Side-chain replacements in a nanobody against a DUF961 protein

The starting design is a 122-residue nanobody modelled against a DUF961 domain-containing protein from Eubacteriales. It sits mainly on the target's strands, using its three binding loops (CDR1, CDR2 and CDR3) and part of its framework.

Target sequence: MSKLVGFRRFTSKKNGKDYCVAEVVTPFNQRELNAGAVGSKTEQVFMPENQYDLLKTSDIGKELQFDYELSGGRAYLVNVTVK

Starting nanobody: EVQLVESGGGLVQPGGSLRLSCAASGFITNIYIEAWYRQAPGKGRELVAGIFSLGPTIYADSVKGRFTISRDNAKNTLYLQMNSLRPEDTAVYYCAAEQKDVERPGEEYIYWGQGTLVTVSS

A model of the two together, with the target as the first chain:
């Protein structure tokens, strides 16, 4: 599943708000491998605002679990769990 | 230029099936979710099914067990298999791809298709 390889906090110059971004690596699924994908894909994940302090240096290399919810007819990441 | 083009809509009787397709042209970076939305007359647009870039799928409760979202990455095509259709599924169905970019946080952009009409009627 998704493996944590980095994370960072920053403040956006455009809106002045703080953000936390996780850098993750996720294996290609079987369909992608069959179509010739090689290696792993990378993703950048905006952490939920109440979880900006969740990730620690000791979590590098651990698997993350992502929970999403529908709200107002749209999907949002609402929780991240370090496994 | 990114364009999303839906196809496969039509008139079907209750209990029937349809498969919607969404062909994407152009290159889209930083995809957060690829999804099907629908809009019934007099209602707002609502998410029906989505595939997050991180892998999970999500379904509206009203379609769970009846609809299946899938993606053919080689053809850059998103599908919605709709089974056991009901009159309440009548709507214009839209393909969507939502971007999130860490260089522009808070600036989500959604690419929309033009929509394909699904009518479920006796």
């Amino acid at each position: 599943m998704s493996k944590l390889v980095g994370f960072r906090r920053f403040t956006s110059k455009k809106n002045g708000k703080d953000y936390c971004v996780a850098e993750v690596v996720t294996p290609f699924n079987q369909r992608e491998l069959n179509a010739g994908a090689v290696g792993s894909k990378t993703e950048q994940v905006f952490m939920p605002e109440n979880q900006y302090d969740l990730l620690k240096t000791s979590d590098i290399g651990k698997e993350l679990q992502f929970d999403y919810e529908l709200s107002g007819g749209r999907a949002y990441l609402v929780n991240v769990t370090v496994k | 230029e990114v364009q999303l083009v839906e196809s496969g809509g039509g008139l079907v009787q209750p209990g029937g099936s349809l498969r919607l397709s969404c062909a994407a042209s152009g290159f889209i970076t930083n995809i957060y979710i690829e999804a099907w939305y629908r809009q019934a007359p007099g209602k707002g647009r609502e998410l029906v099914a989505g595939i997050f870039s991180l892998g999970p799928t999500i379904y509206a409760d009203s379609v769970k067990g009846r609809f299946t979202i899938s993606r053919d990455n080689a053809k850059n095509t998103l599908y919605l298999q709709m089974n056991s259709l009901r009159p309440e599924d009548t709507a214009v169905y839209y393909c969507a791809a939502e971007q999130k970019d860490v260089e522009r946080p808070g600036e989500e952009y959604i690419y929309w298709g033009q929509g394909t009409l699904v009518t479920v009627s006796s």

Residues are numbered sequentially along each chain, not by an antibody scheme. The binder's Tyr32, Phe52, Pro56 and Ile58 gather around target Tyr68, while its Lys100, Val102 and Pro105 lie against target Phe46. Every structure and outcome here is computed, and none is measured. Each variant makes one replacement in the template, meaning the best design so far.

1. Binder Tyr32, in CDR1, rests against target Tyr68 and hydrogen-bonds to the backbone of target Leu77. Is binding preserved in the Tyr32Gly variant? Result: No, predicted binding is reduced, and the template stays. No reliable pose emerges, but glycine has no side chain to supply either interaction, which may explain the loss.

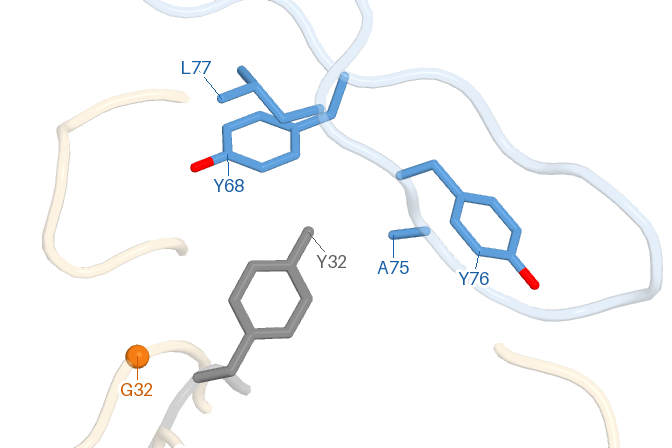
Tyr32Gly near target Tyr68, Ala75, Tyr76 and Leu77, with the old side chain in gray, the new residue in orange and the target's residues in blue. Only one of the repeated predictions is pictured each time, with dashes for its possible hydrogen bonds; the description keeps to bonds found in a majority of the models.

2. Binder Leu54, in CDR2, nestles against target Glu43, Val45 and Phe66. If Leu54Pro were the only difference from the template, would binding remain the same? Result: No, it is predicted to decrease sharply. The binder's placement becomes uncertain. Proline probably cannot match leucine's reach, and it may also distort the loop.

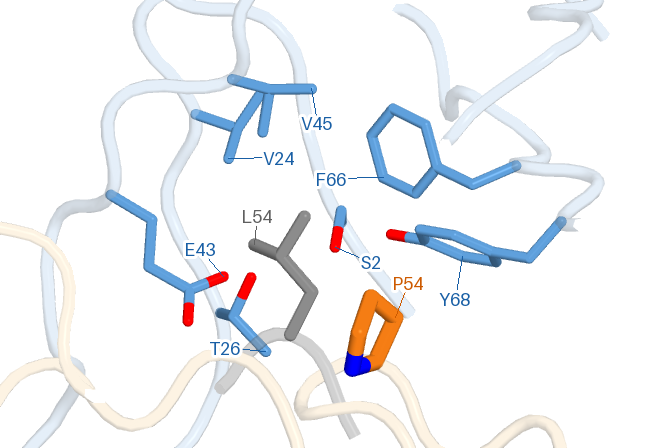
Leu54Pro with nearby target residues, including Glu43, Val45 and Phe66.

3. Binder Glu98, in CDR3, forms a salt bridge with target Arg74. Would Glu98Gln hurt how the binder sticks? Result: Yes, it is predicted to hurt. There is no dependable pose to inspect, but glutamine is similar in size and neutral, so the missing charge is the likely cause.

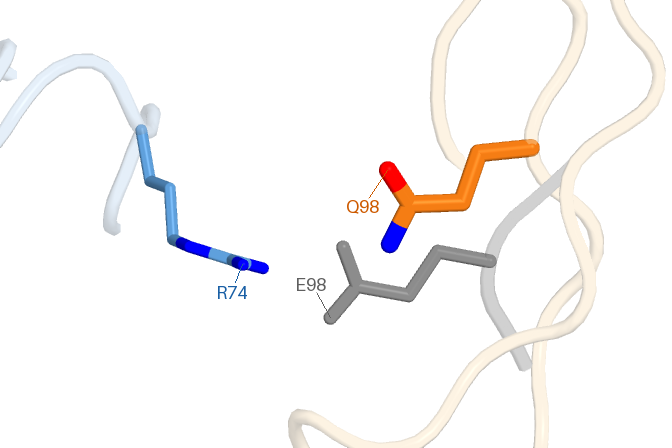
Glu98Gln beside target Arg74.

4. Tyr32Ser puts a small polar residue where the binder's tyrosine meets target Tyr68 and Leu77. If we need a binder at least as good as the template, does this variant clear that bar? Result: No, it is predicted to fall short. Its position on the target is unresolved. A hydroxyl on a short side chain seems a poor substitute for the ring.

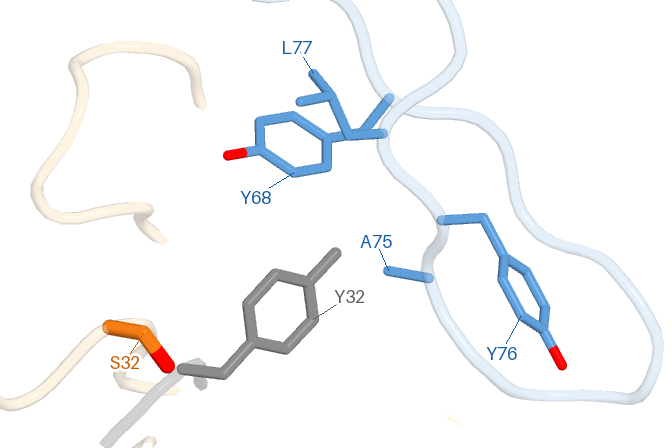
Tyr32Ser near target Tyr68, Ala75, Tyr76 and Leu77.

5. Binder Ile58, in CDR2, lies along target Tyr68, Glu69 and Leu70. How does predicted affinity respond to Ile58Leu? Result: It falls. No trustworthy pose is found. The two residues are equal in size but branch at different carbons, suggesting that shape matters against this strand.

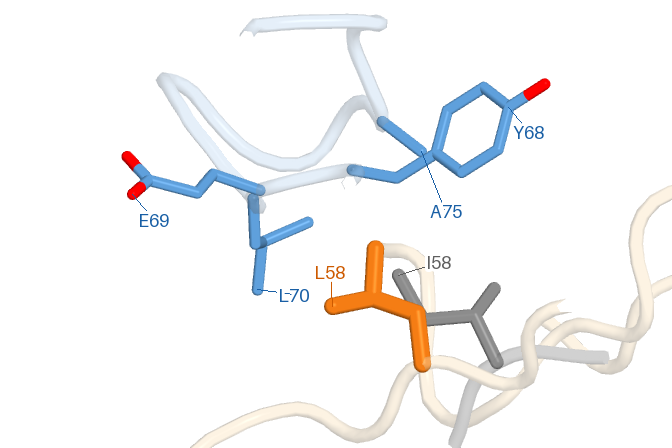
Ile58Leu beside target Tyr68, Glu69, Leu70 and Ala75.

6. Binder Glu108, in CDR3, has no consistent contact with the target. Is binding preserved in the Glu108Asp variant? Result: Predicted binding is preserved and improved, and this variant becomes the template. Aspartate keeps the charge on a shorter side chain and likewise makes no lasting contact, so the contacts do not explain the gain.

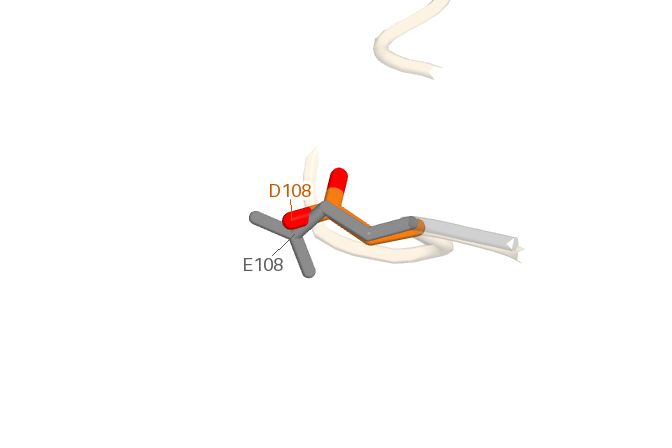
Glu108Asp, with no target residue near enough to draw.

7. Binder Val102, in CDR3, sits against target Val21, Gln44 and Phe46. With Val102Pro as the only change, would binding remain the same? Result: No, it is expected to decrease. Proline touches the same residues, and binder Tyr32 gains contact with target Tyr76, but a backbone hydrogen bond between binder Pro105 and target Asn15 disappears. The more constrained backbone may shift the loop.

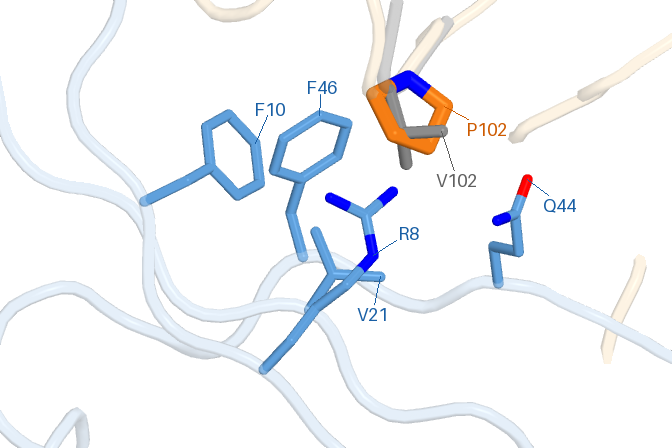
Val102Pro among target Arg8, Phe10, Val21, Gln44 and Phe46.

8. In the current template, binder Ile58 touches target Ala75 as well as Tyr68, Glu69 and Leu70. Would Ile58Met hurt binding? Result: Yes, it is predicted to hurt badly. The complex cannot be modelled with confidence. Long, flexible methionine probably fits poorly in a space suited to a compact, branched residue.

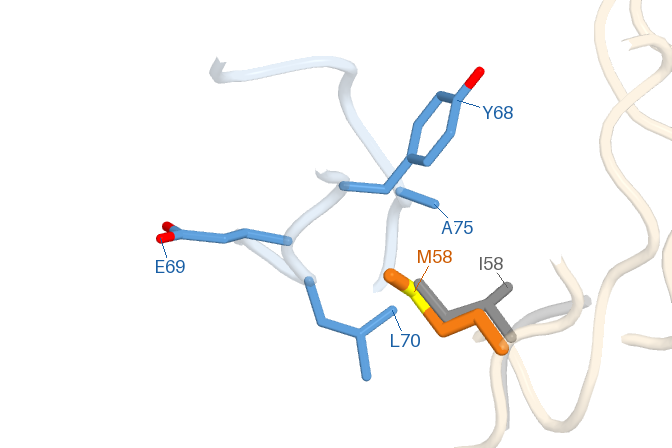
Ile58Met beside target Tyr68, Glu69, Leu70 and Ala75.

9. Binder Glu34, in CDR1, makes no persistent contact with the target. Does the Glu34Thr variant at least match the template? Result: Yes, it surpasses it in predicted binding and becomes the template, keeping Asp108. Threonine has no regular target partner either. Removing a charge might help the neighboring binder residues settle, but the contacts offer no explanation.

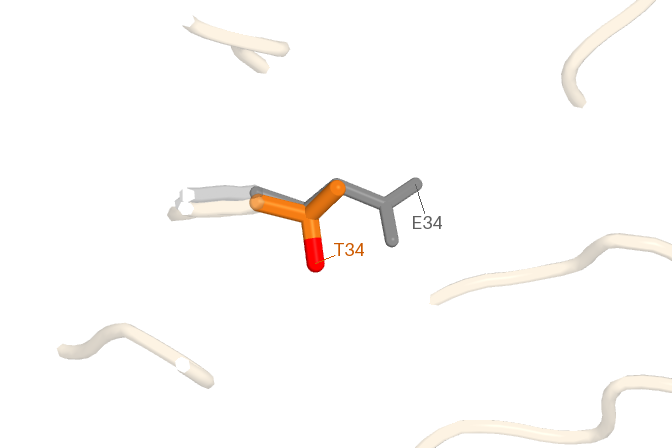
Glu34Thr, with no target residue close enough to show.

10. Ile58Val trims a carbon from the binder side chain that now lies on target Tyr68, Glu69 and Leu70. What happens to predicted affinity? Result: It falls. Valine only grazes target Tyr68, Leu70 and Ala75. Taken with the leucine and methionine variants, this suggests that the site needs both isoleucine's branching and its length.

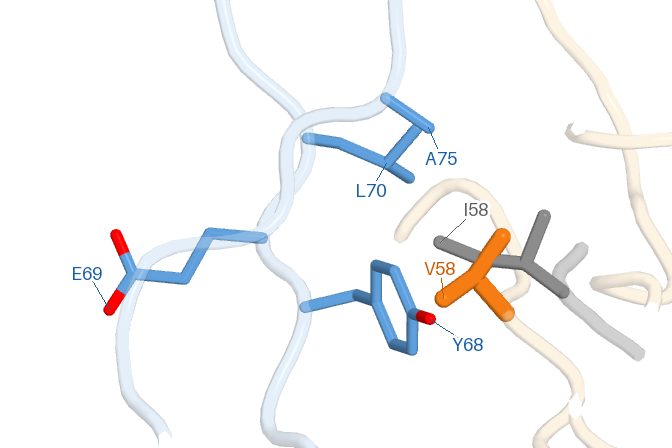
Ile58Val beside target Tyr68, Glu69, Leu70 and Ala75.

11. Binder Phe52, in CDR2, presses against target Tyr68 and Ala75. Is binding preserved in the Phe52Val variant? Result: No, predicted binding is greatly reduced. No convincing pose remains. Valine is also hydrophobic, but it presumably cannot cover the surface that the broad ring does.

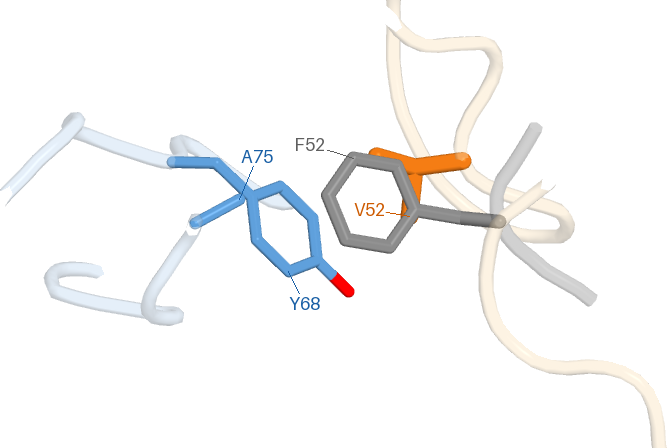
Phe52Val near target Tyr68 and Ala75.

12. Binder Tyr32 now touches target Tyr68 and hydrogen-bonds to the backbone of target Ala75 and Leu77. If Tyr32Phe were the only difference, would binding remain the same? Result: No, it is predicted to increase, and Phe32 joins Thr34 and Asp108 in the template. The ring lies against target Tyr68, Ala75 and Tyr76. The tyrosine's hydrogen bonds are gone, as is one from binder Tyr37 to target Arg74. Without the hydroxyl, the ring may settle well enough to outweigh those losses.

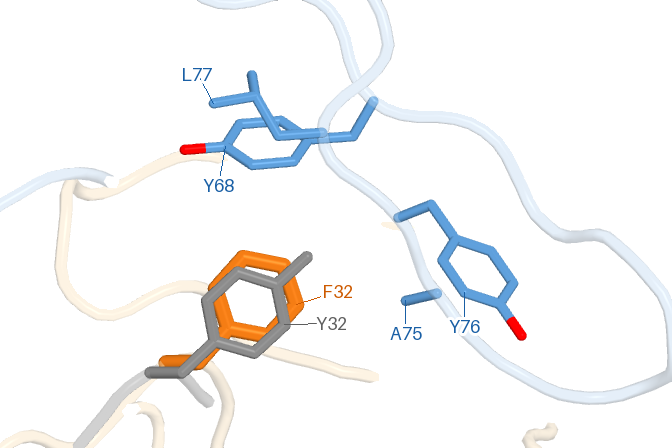
Tyr32Phe near target Tyr68, Ala75, Tyr76 and Leu77.

13. Binder Glu103, in CDR3, has no stable partner on the target. Would Glu103Asp hurt how the binder sticks? Result: No, the prediction shows no real effect, and the template keeps Glu103. Aspartate also stays out of regular contact, which fits a conservative change at a position with little direct role.

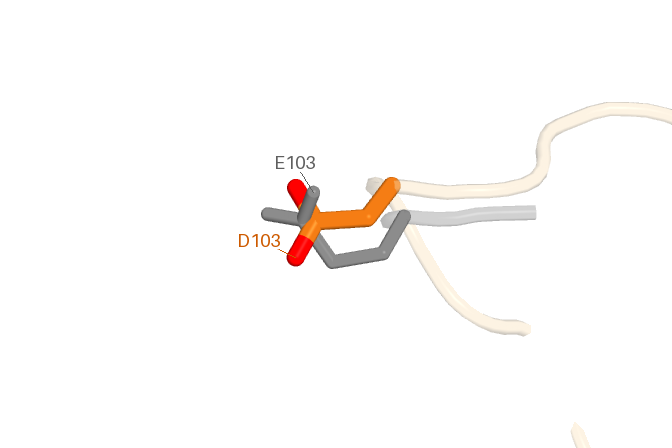
Glu103Asp, with no target residue within drawing range.

14. Binder Gly106, in CDR3, just brushes target Tyr19. Is the Gly106Leu variant at least as good as the template? Result: No, its predicted binding falls short. Leucine lightly touches target Arg74, and binder Lys100 gains a salt bridge with target Glu43. However, binder Val102 loses its packing against target Val21 and Gln44, and the backbone hydrogen bond between binder Pro105 and target Asn15 is lost. Glycine probably allows a loop shape that leucine disturbs.

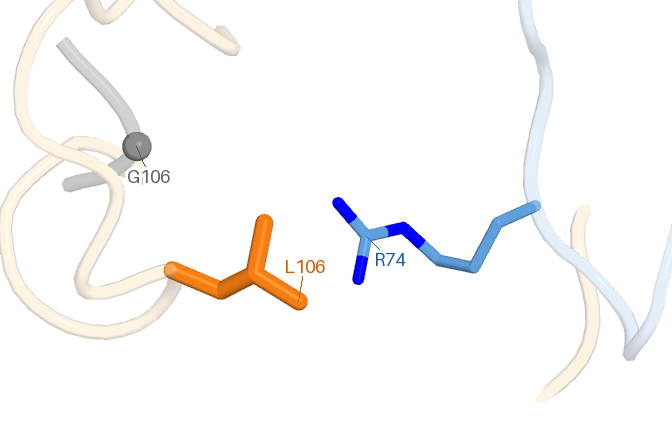
Gly106Leu near target Arg74, with the old binder overlaid on the new pose.

15. Binder Glu98 still pairs with target Arg74 in a template that now carries Phe32, Thr34 and Asp108. How does Glu98Gln affect predicted affinity in this setting? Result: It falls again. Glutamine holds no lasting contact, and binder Tyr37 no longer rests against target Arg74. The salt bridge may both attract the arginine and position it for that packing.

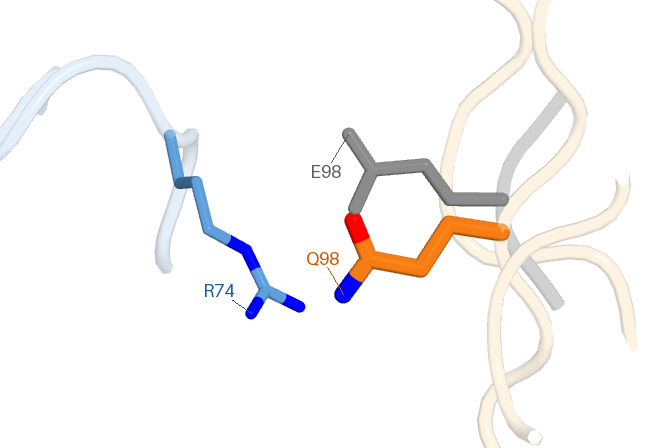
Glu98Gln beside target Arg74.

16. Binder Phe32 lies against target Tyr68, Ala75 and Tyr76. Is binding preserved in the Phe32Ile variant? Result: No, predicted binding is much reduced, so Phe32 stays. The binder cannot be placed reliably. Since glycine, serine and isoleucine all trail the aromatic residue they replace, a flat ring seems to matter more here than hydrophobicity alone.

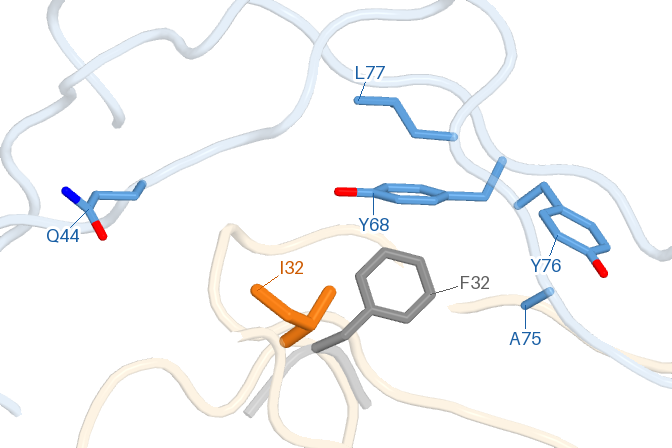
Phe32Ile among target Gln44, Tyr68, Ala75, Tyr76 and Leu77.

The best design overall is variant 12, which combines Tyr32Phe, Glu34Thr and Glu108Asp. Its predicted binding is far better than that of the starting design, although confidence in its modelled interface is only moderate.

Final nanobody: EVQLVESGGGLVQPGGSLRLSCAASGFITNIFITAWYRQAPGKGRELVAGIFSLGPTIYADSVKGRFTISRDNAKNTLYLQMNSLRPEDTAVYYCAAEQKDVERPGEDYIYWGQGTLVTVSS

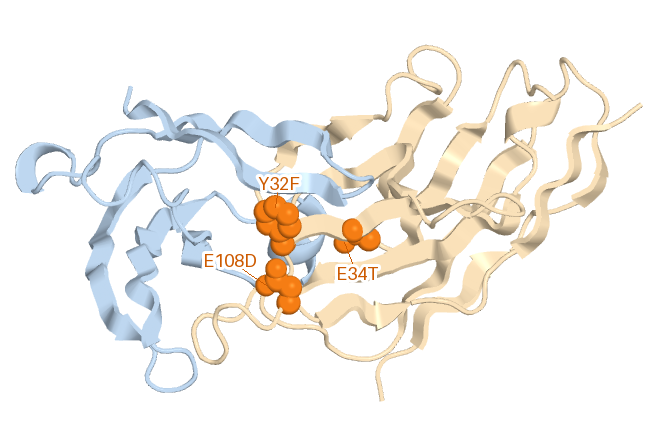
The whole final complex, with the target in pale blue, the binder in pale orange and the side chains of binder Phe32, Thr34 and Asp108 as orange spheres.

Against this target, the predictions favor closely fitted hydrophobic side chains around target Tyr68, Leu70 and Ala75. That means aromatic rings at binder positions 32 and 52, with phenylalanine ahead of tyrosine at 32, and isoleucine at 58. They also favor leucine over proline at binder position 54, beside target Phe66, and a negative charge at 98, facing target Arg74. In CDR3, binder Val102 and Pro105 cover the patch around target Phe46, with glycine at 106 apparently supporting the loop's shape. Outside the direct contacts, binder Thr34 and Asp108 are preferred to glutamate for reasons that remain unclear.

The predictions argue against removing either aromatic ring, reshaping or shortening binder Ile58, neutralizing Glu98, placing proline at 54 or 102, and putting a bulky residue such as leucine at 106.